The chemical problem on this probable nicotinate-nucleotide adenylyltransferase from the Patescibacteria group is a mixed surface: aromatic side chains that can be buried lie among polar groups and loop backbone that need hydrogen-bond partners. All structures here are computed, and each binding outcome is a prediction drawn from the modeled interface, not a measurement.

Target: MKIVLFGGAFDPPHLGHQHITQILLNQQIADEVWYVPTKEHPFSKSMSPVVHRLAMLKLIINNPRIKIEKYELEKGGISYSRDTLDYLSNKYPQHSFAWIIGSDNLPDFHKWGDSQGRDYQDLLDHYRFYVYPRKNFALKPLYKNMIPLEQMKEIEVSSTVVRQNVKQSQPITKLVDPLVKEYIHTHHLYVE

Starting minibinder: MSNIDKLLLALENVEDPSLIEALFEKYGFDPSDEKIAKIQAMTKEQRKAYVKEMRRYFADFQDD

Here is the predicted structure of the unmutated complex.
Amino acid sequence: MKIVLFGGAFDPPHLGHQHITQILLNQQIADEVWYVPTKEHPFSKSMSPVVHRLAMLKLIINNPRIKIEKYELEKGGISYSRDTLDYLSNKYPQHSFAWIIGSDNLPDFHKWGDSQGRDYQDLLDHYRFYVYPRKNFALKPLYKNMIPLEQMKEIEVSSTVVRQNVKQSQPITKLVDPLVKEYIHTHHLYVE
Amino acid sequence: MSNIDKLLLALENVEDPSLIEALFEKYGFDPSDEKIAKIQAMTKEQRKAYVKEMRRYFADFQDD
Repeated sequence: MKIVLFGGAFDPPHLGHQHITQILLNQQIADEVWYVPTKEHPFSKSMSPVVHRLAMLKLIINNPRIKIEKYELEKGGISYSRDTLDYLSNKYPQHSFAWIIGSDNLPDFHKWGDSQGRDYQDLLDHYRFYVYPRKNFALKPLYKNMIPLEQMKEIEVSSTVVRQNVKQSQPITKLVDPLVKEYIHTHHLYVE
Repeated sequence: MSNIDKLLLALENVEDPSLIEALFEKYGFDPSDEKIAKIQAMTKEQRKAYVKEMRRYFADFQDD
């Protein structure tokens, strides 16, 4: 099967994540989409505990073709997309794995590497990348083996905007799934 | 230059380890006390290697 990995903190997951996922499935770019939640931010203690981020991801999964891949959470420490791709491709030789990123990652993509010192060119030699358009970030530069999702509308929502709106007592109804909104309120997330 | 880039450059070049906590605060970061202590205990050579690793990680880090 063609698996597209969707990496992120998902703190919280938002309607942009869900929209990108639906496009990947409906356009048959992916047979399945696997959310790959990252471990904590090394320089911030504000990232929500894994238990909450996983719970919120489970609330937005409404299709058996959408899964959560916990490798980065269970591995611990620093995770590189190349290491996750290599691990999963080795574990599931019957699947092909690609990664999706936002256009905001493109200006610095040449800095991507792995735990072994391999660079972004080696990464793109082995794995396909899809790129979704994010507001204010052009679909440039594009390297070999990168495929832009040019026909979709730009994604404006971000987890940062959601967290800021909660902190400032501003509405998030149009930014996240109603079940995620209820979860955030019930557990008092992002209020500080 | 982003705040993470500015922080990493400052960490790479700082001579006095006691200033490290203030550098994190200056650029808007809030690591755990344990993380600060580990970085403060590094030699300058160890800190350069650590900063190099952090540059690679934050290039790949998908916050959203």

The binder surrounds target F43 with hydrophobic side chains, lays its fourth helix beside target Y80 and W112, and extends its tail toward target H14 and R134. Substitutions are always in the binder, and each trial is compared with the incumbent, the best design so far.

Consider E53K, which is predicted to leave binding about the same. In helix 4, the glutamate only grazes target I78 and Y80. Lysine rests against I78 and makes a backbone hydrogen bond with Y80, but neither contact needs its positive charge. The starting design stays.

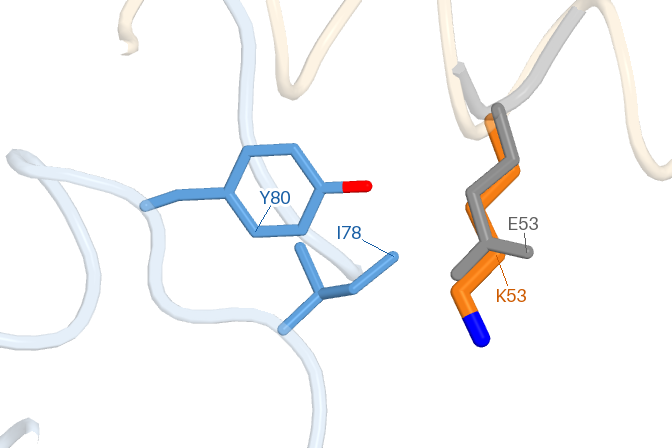
E53K beside target I78 and Y80, with the old side chain gray, the new one orange and target residues blue. Throughout, dashed lines are the polar contacts of just the one model drawn; the text follows the consensus of the predictions, so the two can differ.

With F58L, predicted affinity holds. Leucine covers target H41, P42 and F43 as the phenylalanine does, suggesting that this helix 4 position needs no aromatic ring. Binder M54 gains target P42, while binder F29 loses H41 and binder A59 loses its packing against W112. The substitution is not kept.

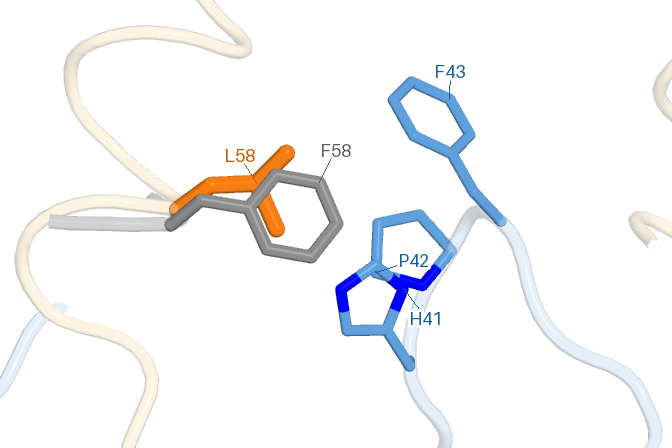
F58L with target H41, P42 and F43.

Trial of D30N+R56N. Predicted outcome: loss of affinity. In the binder's loop, N30 keeps the backbone hydrogen bond to target F43 but drops the one to K45. In helix 4, the short N56 only brushes target Y80, against which arginine had rested. Either change could be responsible, and both are discarded.

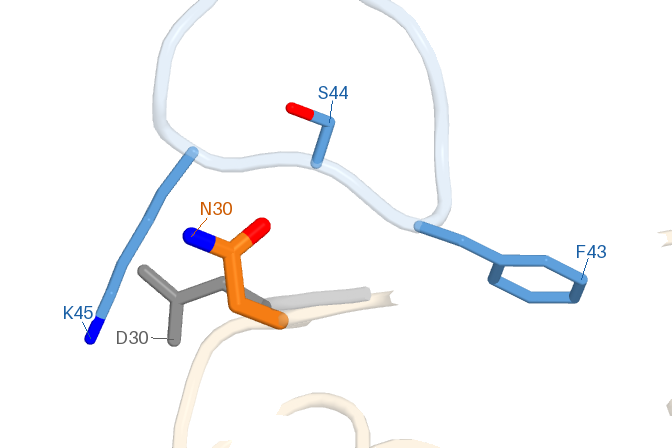
D30N with target F43, S44 and K45.

Consider Y57K, which is expected to worsen binding. The helix 4 tyrosine lies across target P42, I78 and S79, a broad contact that a flexible, charged chain may struggle to replace. The variant cannot be placed reliably on the target, so this explanation is tentative.

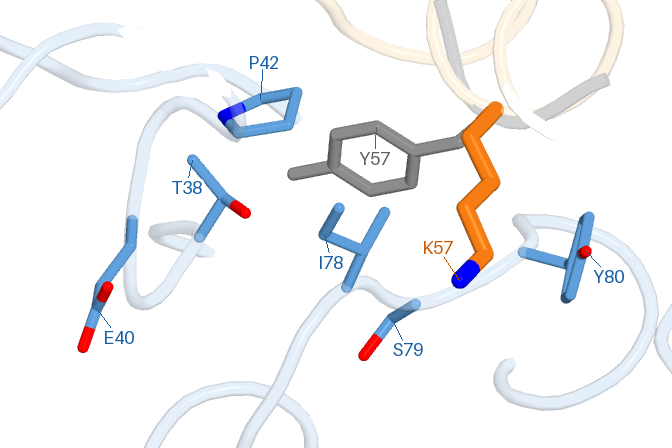
Y57K with target P42, I78, S79 and Y80.

As a result of I4F+F58Y, predicted affinity decreases. Binder I4, in helix 1, and F58 both touch target F43. Enlarging both could crowd that ring, but the modeled arrangement is too uncertain to show this or separate the substitutions. Neither is kept.

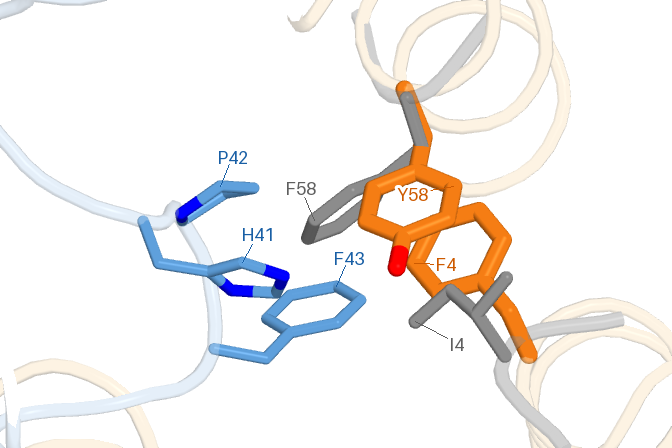
I4F+F58Y around target H41, P42 and F43.

Trial of R56Y+D60Q. Predicted outcome: gain of affinity. Y56 keeps arginine's contact with target Y80 and extends to W112 and G113. One helical turn along, Q60 preserves the hydrogen bonds to the side chain and backbone of target S81 and adds one to the G113 backbone. A broad ring and a longer polar side chain plausibly suit this aromatic patch edged with backbone, though their shares cannot be separated. The pair becomes the incumbent.

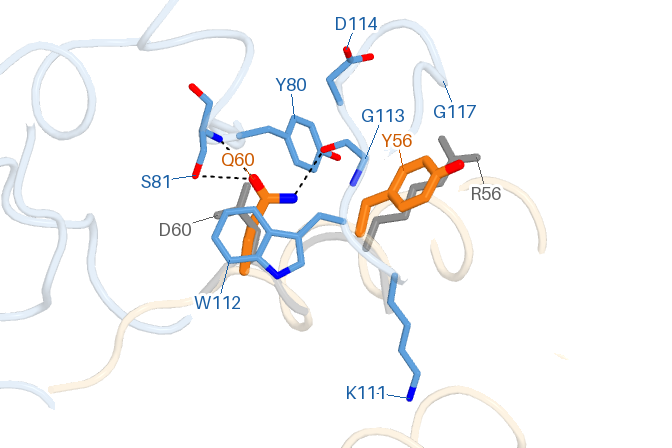
R56Y+D60Q with target Y80, S81, W112 and G113.

Consider Q60M+D63M, which is predicted to worsen binding greatly. M60 still lies against target Y80 and W112 but cannot reproduce the amide's hydrogen bonds to S81 and G113, and binder Y56 slips off W112 and G113. In the tail, position 63 has only glancing contacts either way. The lost hydrogen bonds are a likely cause, although Q60M is not tested alone. The incumbent stands.

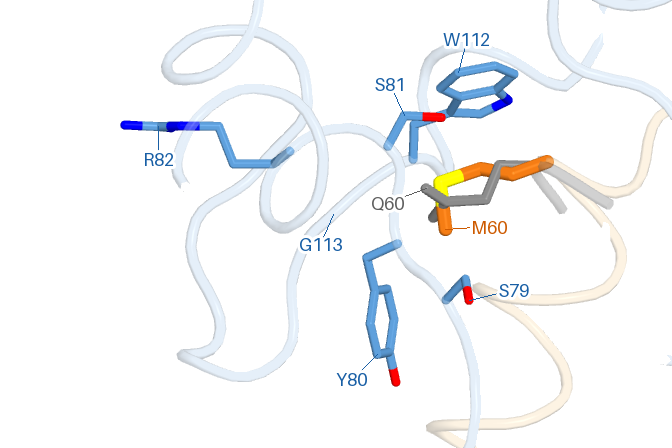
Q60M with target Y80, S81, W112 and G113.

With Y50K, predicted affinity is little changed. This helix 4 position gives up target F43 and merely skims I78. Gains elsewhere may compensate: binder K35 hydrogen-bonds to the target P42 backbone, binder M54 reaches P42, and binder Y56 reaches target D114. The tyrosine stays.

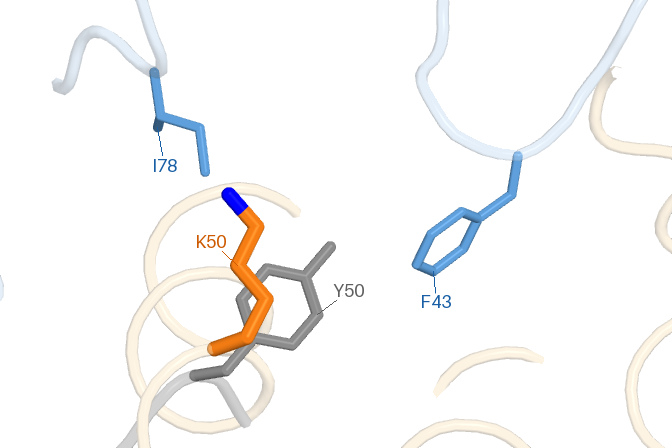
Y50K with target F43 and I78.

Trial of D63I. Predicted outcome: weaker binding. Neither side chain does more than graze the target near A9 and R163. The neighboring binder D64, however, loses its salt bridge to target R134 and its side-chain hydrogen bonds to H14 and S159, gaining bonds to T160 and a backbone bond with H14. Position 63 may therefore matter through how it sets the tail. Aspartate remains.

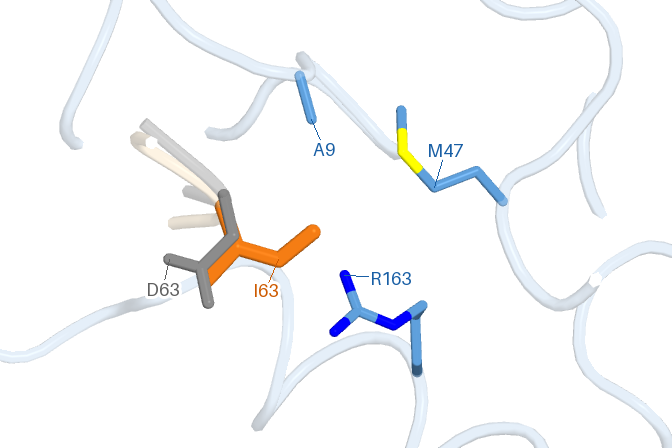
D63I with target A9, M47 and R163.

Consider Y50L, which is expected to weaken binding. Leucine loses the tyrosine's contact with target F43 and finds no lasting replacement. Since lysine also loses F43 without a predicted penalty, the difference may lie in the compensating contacts, which do not appear here. Y50 is retained.

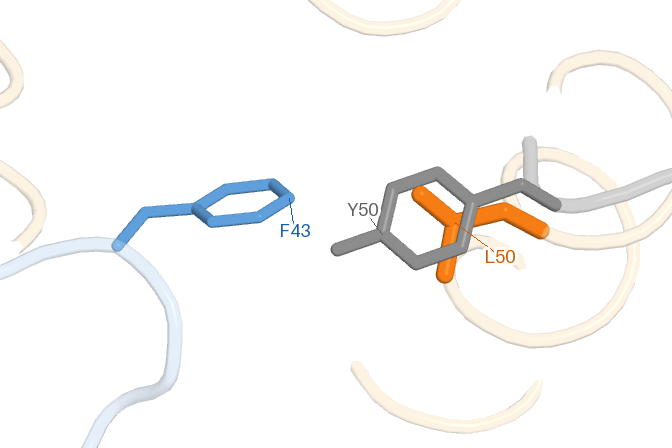
Y50L with target F43.

As a result of Y57N, modeled affinity falls. Asparagine still touches target P42 and I78 and adds a hydrogen bond to the S79 backbone, while binder K35 gains a salt bridge to target E40. But the surrounding packing shifts: binder Y50 trades target F43 for I78, M54 loses I78, and F58 loses H41. Taken with Y57K, this suggests that the ring supports a cluster that polar contacts cannot replace. The incumbent is unchanged.

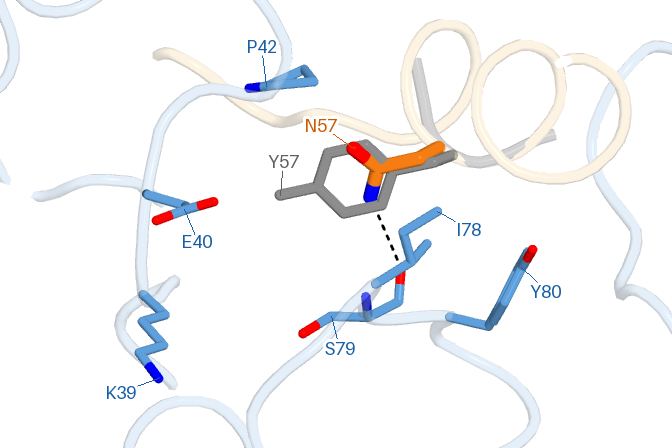
Y57N with target E40, P42, I78 and S79.

Trial of Y56G+D63E. Predicted outcome: lower affinity. Glycine forfeits the ring's contacts with target Y80, W112 and G113 and may also loosen the helix. E63 forms a salt bridge to target R163, but binder D64 shifts as it does with D63I, losing R134. Either substitution could carry the cost, and both are dropped.

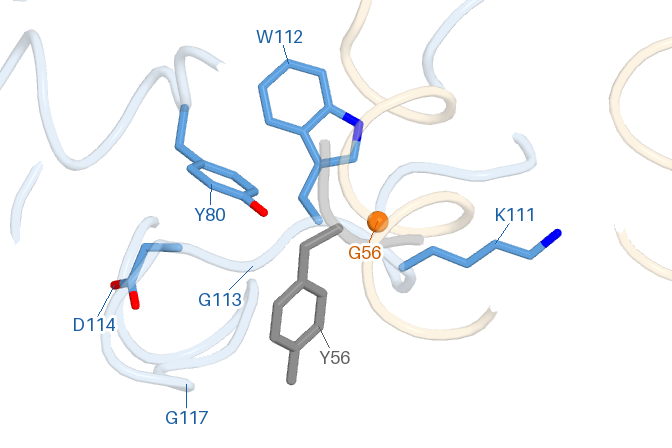
Y56G with target Y80, W112 and G113.

Consider F58L again, which on the R56Y+D60Q background is predicted to improve binding. Leucine still covers target H41, P42 and F43. Binder M54 again gains P42, and this time binder D5 forms a salt bridge to target K111 and binder Y56 reaches target D114. The smaller side chain may let the helix settle differently; its earlier neutral result suggests that the benefit depends on its neighbors. It joins the incumbent.

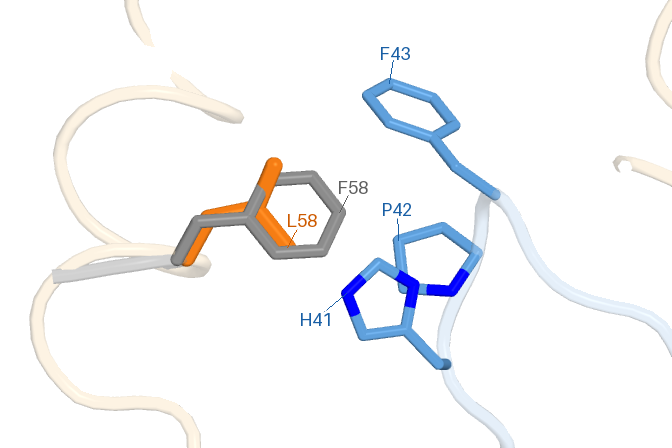
F58L with target H41, P42 and F43.

With Q62H, predicted affinity decreases. The tail glutamine sits against target G7, pairs backbone to backbone with A9 and hydrogen-bonds to N105. Histidine keeps G7 and A9 and adds G8, W99 and W112, but loses the N105 bond, while binder Y56 leaves target D114 and S115. A flexible amide appears to fit this pocket better than a ring, so glutamine stays.

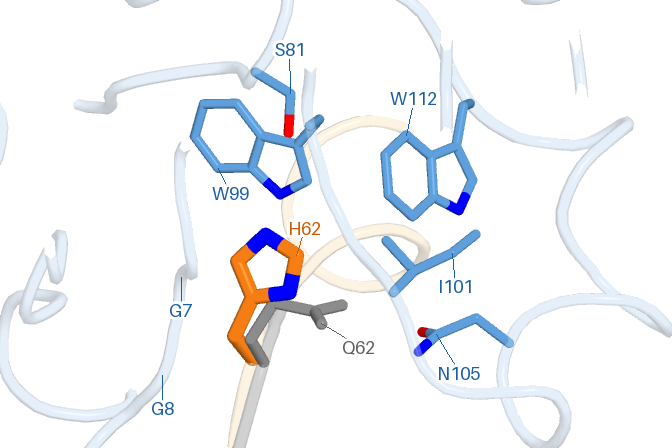
Q62H with target G7, G8, W99, N105 and W112.

Trial of Y56A+Q62H. Predicted outcome: loss of affinity. Alanine is too short for the tyrosine's contacts with target Y80 and G113 through S115. H62 again lacks the N105 bond, and binder D64 loses a hydrogen bond to target S159. Because Q62H is unfavorable alone, the alanine's own cost is unclear. Neither is adopted.

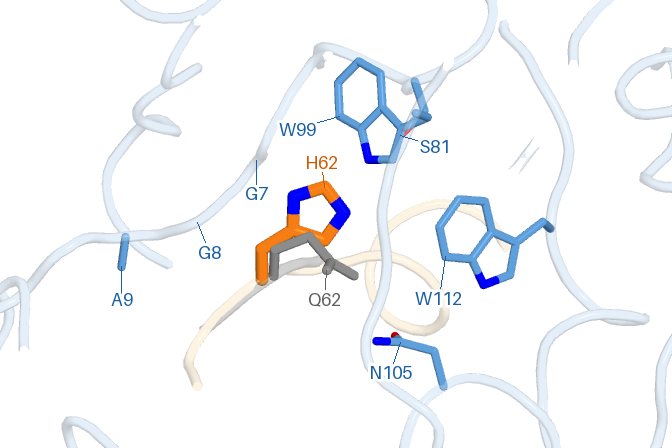
Q62H with target G7, G8, A9, W99 and N105.

Consider I4L, which is predicted to strengthen binding. Both isomers touch target F43 from helix 1, so the contacts do not explain the gain. Leucine's greater preference for helices, or its different branching, may help. It is carried forward.

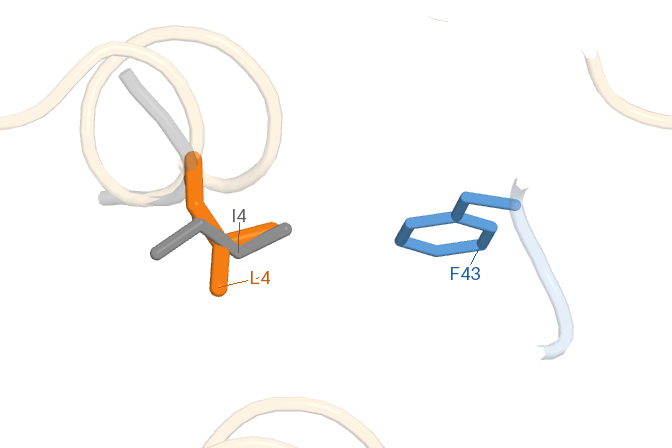
I4L with target F43.

The best design overall carries I4L+R56Y+F58L+D60Q. It is predicted to bind far better than the start, and its interface is modeled with confidence.

Final minibinder: MSNLDKLLLALENVEDPSLIEALFEKYGFDPSDEKIAKIQAMTKEQRKAYVKEMRYYLAQFQDD

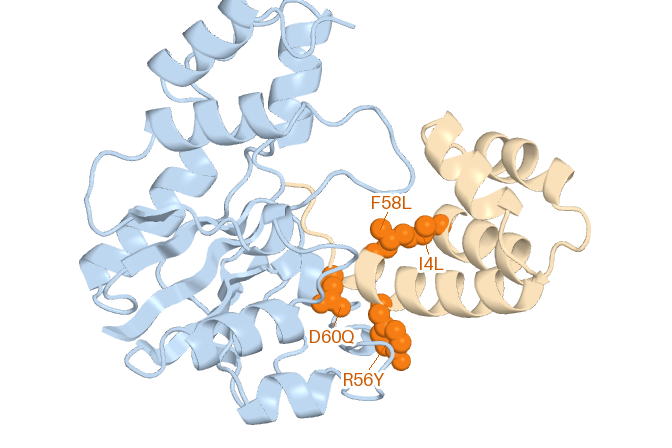
The final complex, with the target pale blue, the binder pale orange and side chains that differ from the start as orange spheres.

The predictions favor a hydrophobic cradle for target F43, built from binder L4, L7, L8, F24, F29, P31, Y50, M54 and L58, with the backbone of binder D30 pairing with the target loop. Leucine suits position 4 and, alongside Y56 and Q60, position 58. Along helix 4 they favor tyrosine at 57 over target P42 and I78, and the combination of an aromatic at 56 against Y80 with an amide at 60 bonding to S81 and G113. In the tail they favor glutamine at 62 for target N105, and aspartate at 63, which appears to keep D64 placed at target H14, R134 and S159.

They disfavor lysine or asparagine at 57, leucine at 50, histidine at 62 and isoleucine at 63. On the less certain evidence of paired substitutions, it also seems best to avoid small side chains at 56, methionine at 60, and enlarging positions 4 and 58 together.